A nanobody against a TnsA endonuclease N-terminal domain-containing protein

A phenylalanine on one of the target's helices met both CDR1 and CDR3 of our starting nanobody. That target is a TnsA endonuclease N-terminal domain-containing protein from Gammaproteobacteria, possibly just one domain of it. All structures and outcomes here were computed, so they are predictions of binding rather than measurements.

Target sequence: MASKFHQSFFHPNNPKKYVGKGSIKMRSSWETTFAMFCDNDPNVLEWASESIRIPYFNPLTRKKTTYVPDFLVRYKDARGKEVVELVEIKPYKQSVFEGRQNQKQKEVVAVNHAKWKAAQMFCKAKGIQFRVVTEKELYRK

Starting nanobody: QVQLVESGGGLVQAGGSLRLSCAASGFNVRYGILAWYRQAPGKEREWVAAILGDGGDTKYADSVKGRFTISRDNAKNTVYLQMNSLKPEDTAVYYCYVGFFLEYWGQGTQVTVSA

The predicted pose of the binder on its target:
Amino acid sequence: MASKFHQSFFHPNNPKKYVGKGSIKMRSSWETTFAMFCDNDPNVLEWASESIRIPYFNPLTRKKTTYVPDFLVRYKDARGKEVVELVEIKPYKQSVFEGRQNQKQKEVVAVNHAKWKAAQMFCKAKGIQFRVVTEKELYRK
Amino acid sequence: QVQLVESGGGLVQAGGSLRLSCAASGFNVRYGILAWYRQAPGKEREWVAAILGDGGDTKYADSVKGRFTISRDNAKNTVYLQMNSLKPEDTAVYYCYVGFFLEYWGQGTQVTVSA
């Protein structure tokens, strides 16, 4: 039975690559897959889970609050250049306004867009990259 | 250094079968997303099949569903594509892919299906 309550602790095989603090909690199977990839890939130099807090304005609550993206990764790209990238993993339907969406679903997308706009500004100011990863990227390669 | 080497392509008559292999080095195929893509001359590369990391589920493009099977052998660090009931429309260069966030591609292997 697949479960939206899939939460587990991740235990890396290569703990020296992990630079976050405390235990590593996974909140979905996609996050676990990403962590396993970071732990295993020779071009990923360091990674951390839930390590950066970014303030944003929540358009539904109309309050300033904080957003914690899923991962921060330092890696070597195809040219050997070191890149630092902040990564959010999200189902595609929660990342776009499309199709038939009820009011609750539209509110989730609106909050996500506010978070990601704040993250984009944060990353630009710090000279790091920001990426939202969805399952749809697989089909567009 | 990550390397992927495809093999098993060739010429086959319609209705026939081929098994493609993708031997990986520098990356453990147990982790990440494993996939096959194909590109026919003059066309954009298209996704064919994948093993997803969320429990190892398999997914297939509609055009190959029921005919193709993706699998892996962790002991041999190898990804396979079993292609049955081949059609001329399956003619393409087939590429092995492993990755998720960072992406690694093989050089490709030609599959040609004659009428």
């Amino acid at each position: 039975m697949a479960s939206k309550f899939h939460q587990s602790f991740f235990h890396p095989n290569n703990p020296k690559k992990y630079v976050g603090k405390g235990s590593i909690k996974m909140r979905s199977s996609w996050e676990t897959t990403f962590a396993m990839f970071c732990d295993n890939d020779p071009n990923v130099l360091e990674w951390a889970s839930e390590s950066i807090r970014i303030p944003y304005f929540n358009p539904l609550t109309r309050k300033k609050t904080t957003y914690v993206p899923d991962f921060l990764v330092r890696y070597k790209d195809a040219r050997g250049k070191e890149v630092v990238e902040l990564v959010e993993i999200k189902p595609y339907k929660q990342s776009v306004f499309e199709g038939r969406q009820n009011q609750k679903q539209k509110e989730v997308v609106a909050v996500n867009h506010a978070k990601w706009k704040a993250a984009q500004m944060f990353c630009k100011a710090k000279g790091i990259q920001f990426r939202v990863v969805t399952e749809k990227e697989l089909y567009r390669k | 250094q990550v390397q992927l080497v495809e093999s098993g392509g060739g010429l086959v008559q319609a209705g026939g079968s081929l098994r493609l292999s993708c031997a990986a080095s520098g990356f453990n195929v147990r982790y990440g997303i494993l996939a096959w893509y194909r590109q026919a001359p003059g066309k954009e590369r298209e996704w064919v099949a994948a093993i997803l990391g969320d429990g190892g589920d398999t997914k297939y493009a509609d055009s190959v569903k029921g005919r193709f099977t993706i699998s892996r052998d962790n002991a041999k660090n190898t990804v396979y594509l079993q292609m049955n009931s081949l059609k001329p429309e399956d003619t393409a260069v087939y590429y092995c892919y492993v990755g998720f966030f960072l992406e690694y591609w093989g050089q490709g292997t030609q599959v040609t299906v004659s009428a």

Numbering runs sequentially along each chain. Each mutant was built on and compared with the reference, the best design up to then.

Mutant 1. Phe101→Leu + Leu102→Lys changed CDR3. Phe101 had nestled among the target's Phe34, Phe37, Val73 and Tyr75, while Leu102 touched its Phe37, Asn43 and Tyr75. The calculation strongly disfavored the pair. No reliable complex emerged, perhaps because this largely hydrophobic patch lost a ring and was offered a charge.

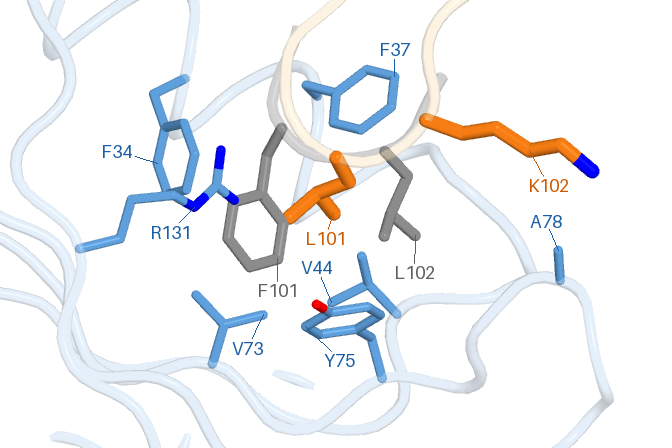
Phe101→Leu + Leu102→Lys near the target's Phe34, Phe37 and Tyr75, with old side chains gray, new ones orange and target residues blue. The close-ups each come from a single predicted structure, whose polar contacts are dashed; the description keeps to bonds found in a majority of the models.

Mutant 2. Tyr31→Leu replaced a CDR1 ring that rested on the target's Met36 and Asn40. It was heavily disfavored. Leucine reached the same partners, so the contacts alone do not explain the loss; a flat ring may cover this helical surface better than a branched chain.

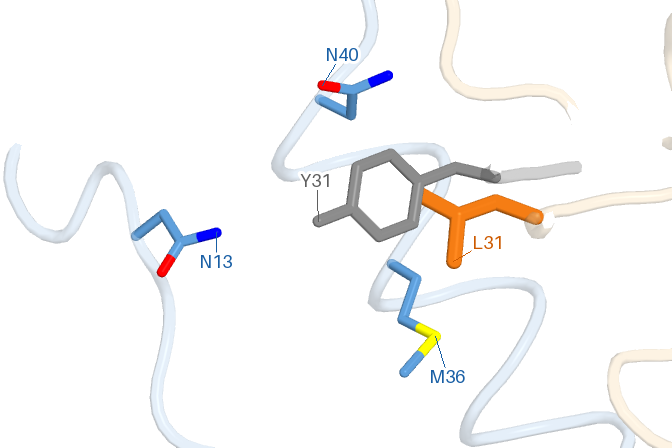
Tyr31→Leu beside the target's Asn13, Met36 and Asn40.

Mutant 3. Phe101→Tyr + Tyr104→Gly added a hydroxyl to the ring in the hydrophobic patch and removed a side chain hydrogen-bonded to the target's Asp41 and Asn43. The calculation came down hard against it. The nanobody could not be placed with confidence, and either the added hydroxyl or the missing bonds could have been responsible.

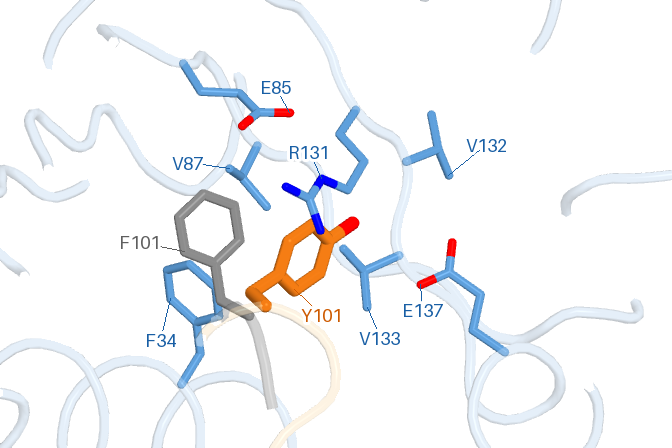
Phe101→Tyr, overlaid on the earlier pose, near the target's Phe34, Glu85, Val87 and Arg131.

Mutant 4. Tyr31→Phe + Phe100→Leu altered the contact with the target's Met36 and Asn40, along with a CDR3 ring lying against its Trp30, Thr33, Phe34, Phe37 and Val133. This mutant was favored and became the reference. Phe31 kept both partners, but Leu100 now lay against the target's Asp41, and the binder's Phe101 also reached Asp41, through a backbone hydrogen bond. CDR3 had apparently settled differently, though neither change can be credited alone.

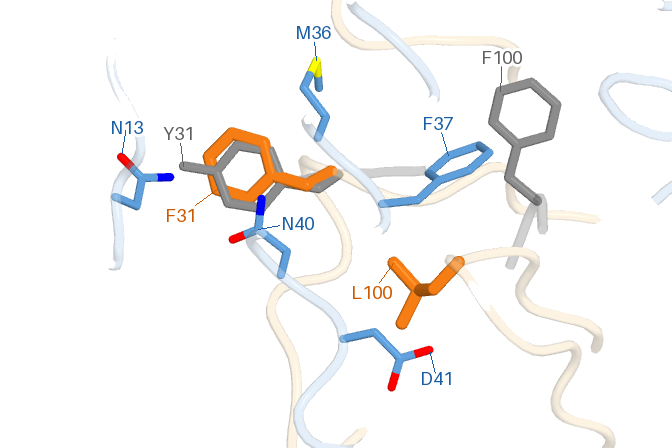
Tyr31→Phe + Phe100→Leu, with the old binder overlaid on the new pose, near the target's Met36, Phe37, Asn40 and Asp41.

Mutant 5. Phe101→Met exchanged a ring now surrounded by the target's Phe34, Phe37, Cys38, Asp41, Val44, Val73 and Tyr75. The calculation disfavored it. Methionine kept the aromatic partners and Val73 but lost the rest, including the backbone bond, and new contacts elsewhere did not compensate. A flexible chain probably filled this pocket less well.

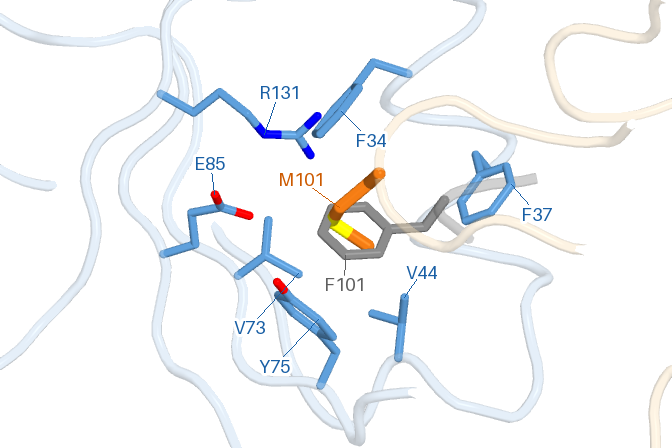
Phe101→Met among the target's Phe34, Phe37, Val44, Val73 and Tyr75.

Mutant 6. Tyr97→Phe took the hydroxyl from a CDR3 residue touching the target's Lys141. This was sharply disfavored, leaving the binding arrangement uncertain. Tyr97 had shown no hydrogen bond to the target, so its contacts do not account for so large an effect.

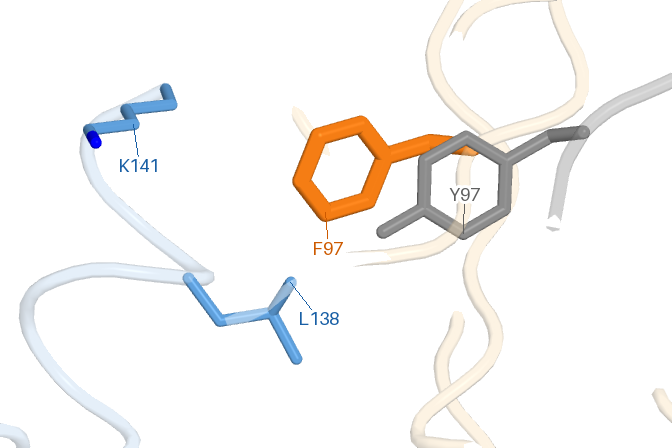
Tyr97→Phe near the target's Leu138 and Lys141.

Mutant 7. Phe31→Leu + Leu100→Asn changed the residues lying against the target's Met36 and Asn40, and its Asp41, respectively. The pair was strongly disfavored by the calculation, with no dependable placement. Leucine at 31 had already been costly alone, so we learned little about asparagine at 100.

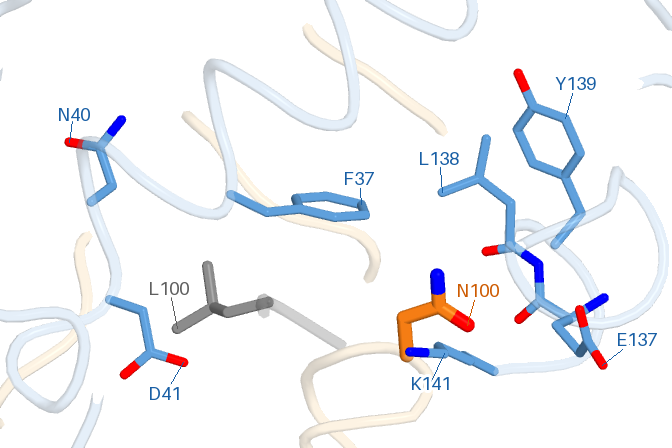
Leu100→Asn, overlaid on the earlier pose, near the target's Phe37, Asn40 and Asp41.

Mutant 8. Gly99→Arg put a long side chain where CDR3 had only grazed the target's Phe37. The calculation favored it, giving us a new reference. Arginine lay against Phe37 and hydrogen-bonded to the backbone of the target's Glu137, which likely outweighed repulsion from its nearby Arg131. Meanwhile the binder's Glu103 traded contact with the target's Lys141 for a salt bridge to Arg140, and the binder's Trp47 replaced Tyr97 against Lys141.

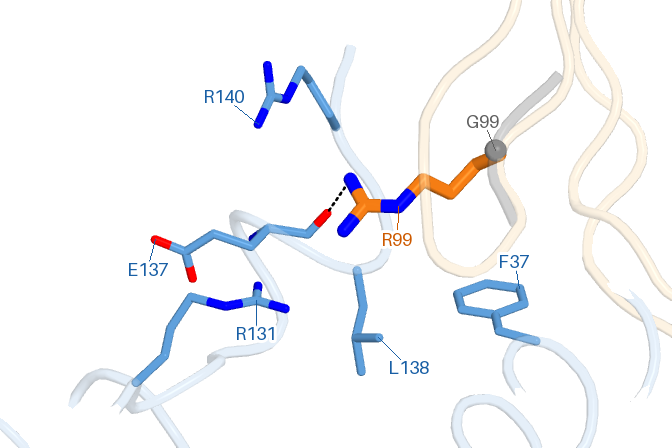
Gly99→Arg near the target's Phe37, Arg131 and Glu137.

Mutant 9. Leu100→Phe + Tyr104→Phe changed a leucine touching the target's Asn40 and Asp41 and a tyrosine hydrogen-bonded to its Asp41 and Asn43. The result was heavily disfavored, and no convincing complex formed. Phenylalanine lacks the hydroxyl for side-chain hydrogen bonds at 104, but the restored ring at 100 may also have fitted the resettled loop poorly.

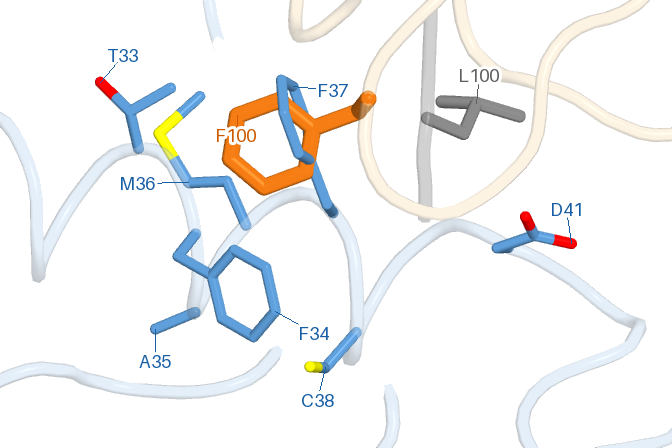
Leu100→Phe, overlaid on the earlier pose, near the target's Met36, Phe37 and Asp41.

Mutant 10. Gly26→Trp + Phe31→Tyr modified CDR1, where Gly26 skimmed the target's Asn40 and Pro42 and Phe31 rested on its Met36 and Asn40. The calculation was essentially indifferent, and the reference stayed. Trp26 still only brushed the surface, so its bulk apparently added little. Tyr31 kept Asn40 but lost Met36, while the binder's Tyr37 gained a hydrogen bond to the backbone of the target's Lys141.

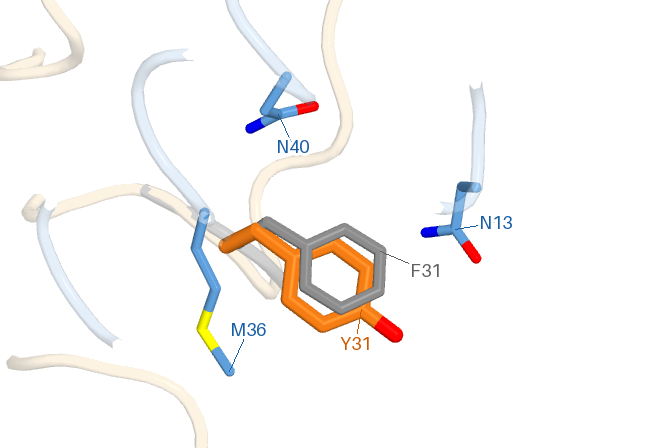
Phe31→Tyr beside the target's Asn13, Met36 and Asn40.

Mutant 11. Leu52→Gly + Leu100→Glu removed a CDR2 side chain that scarcely reached the target's Tyr139 and replaced the leucine against its Asn40 and Asp41. This combination was disfavored by a wide margin. The model found no trustworthy arrangement; glutamate may have been repelled by Asp41, though glycine could also have loosened CDR2.

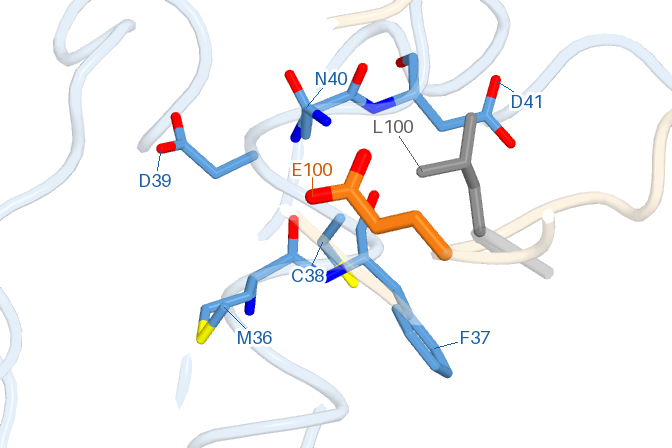
Leu100→Glu, overlaid on the earlier pose, near the target's Asp39, Asn40 and Asp41.

Mutant 12. Phe31→Tyr + Asp54→Asn changed the ring on the target's Met36 and Asn40, plus a CDR2 aspartate with no stable partner. Favored by the calculation, it became the reference. Tyr31 held both contacts and added a hydrogen bond to the target's Asn13, while Asn54 grazed Met36. The new bond may have helped, but Tyr31 had brought no gain alongside Trp26, so removing the charge at 54 may also have mattered.

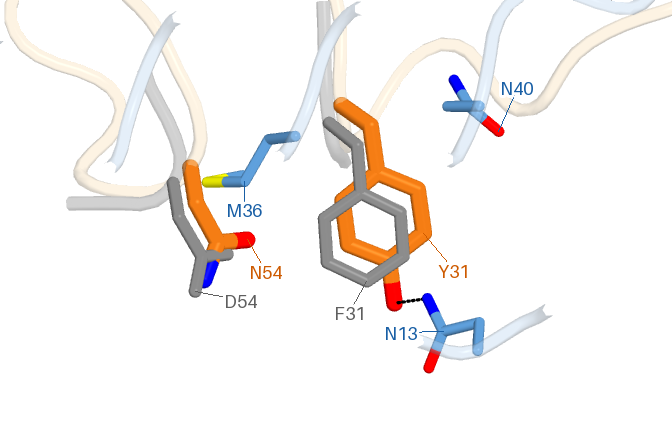
Phe31→Tyr + Asp54→Asn near the target's Asn13, Met36 and Asn40.

Mutant 13. Leu102→Val shortened a residue that touched the target's Asn43 and Tyr75 and made a backbone hydrogen bond to its Asp41. The change was disfavored. Valine preserved that bond and the Tyr75 contact but lost Asn43, suggesting that leucine's extra reach was useful.

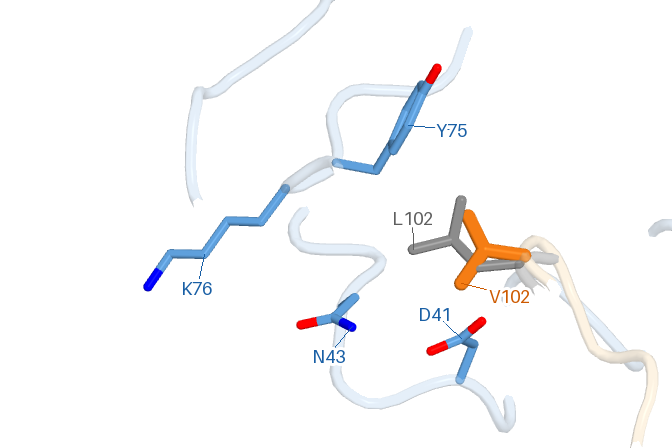
Leu102→Val near the target's Asp41, Asn43 and Tyr75.

Mutant 14. Asn28→Arg + Arg99→Tyr replaced a CDR1 residue without a lasting contact and the arginine that spanned the target's Phe37 and Glu137 backbone. The calculation strongly disfavored them. Arg28 found no steady partner either. Tyr99 touched the target's Phe37 and Leu138 but lost the hydrogen bond, a plausible cause, although a cost from Arg28 cannot be excluded.

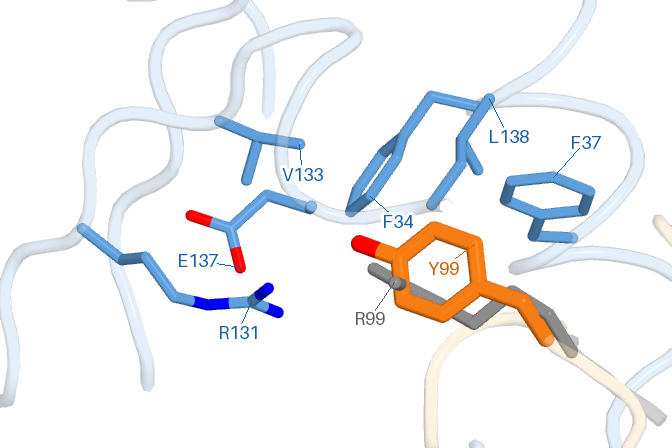
Arg99→Tyr near the target's Phe37, Glu137 and Leu138.

Mutant 15. Tyr97→Asp + Leu100→Phe changed a tyrosine now just brushing the target's Arg140 and the leucine against its Asp41. This mutant was greatly disfavored and could not be positioned reliably. Both substituted sites had been sensitive in earlier mutants, so the blame could not be divided.

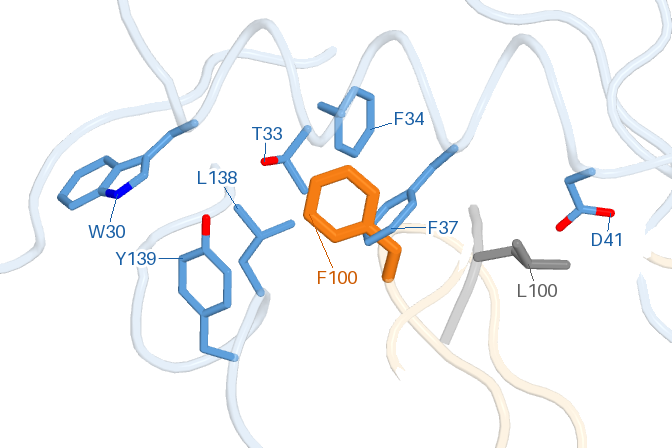
Leu100→Phe, overlaid on the earlier pose, near the target's Phe34, Phe37 and Asp41.

The best design overall was mutant 12, which had a confidently modelled interface and was strongly favored over the start. It carried Asp54→Asn, Gly99→Arg and Phe100→Leu, with position 31 back at tyrosine.

Final nanobody: QVQLVESGGGLVQAGGSLRLSCAASGFNVRYGILAWYRQAPGKEREWVAAILGNGGDTKYADSVKGRFTISRDNAKNTVYLQMNSLKPEDTAVYYCYVRLFLEYWGQGTQVTVSA

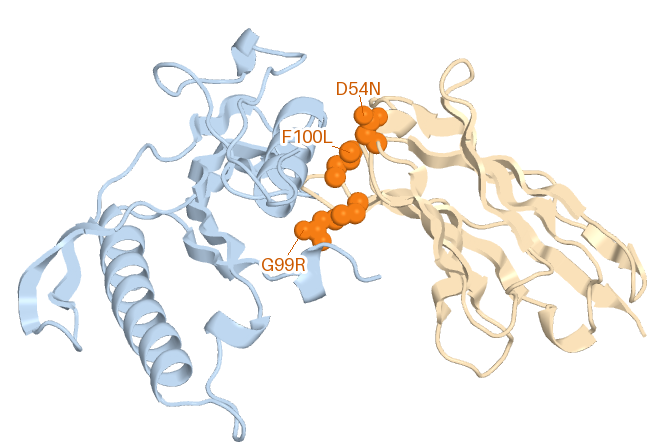
The final complex, with the target pale blue, the binder pale orange and side chains that differ from the start as orange spheres.

So what does this target want? The predictions favor a CDR3 built around the target's Phe37 and Asp41. On the binder, that means phenylalanine at 101 in the pocket lined by the target's Phe34, Phe37, Val73 and Tyr75, and arginine at 99 reaching the target's Glu137 backbone. It also means leucines at 100 and 102, and tyrosine at 104 bonding to the target's Asp41 and Asn43, although 100 and 104 were never changed alone. In CDR1 they favor an aromatic ring at 31 over the target's Met36 and Asn40.

The predictions argue against leucine at 31, methionine at 101, valine at 102 and losing the hydroxyl of the binder's Tyr97. With less certainty, because the changes came in pairs, they also discourage charge at 102 and polar, acidic or restored aromatic side chains at 100.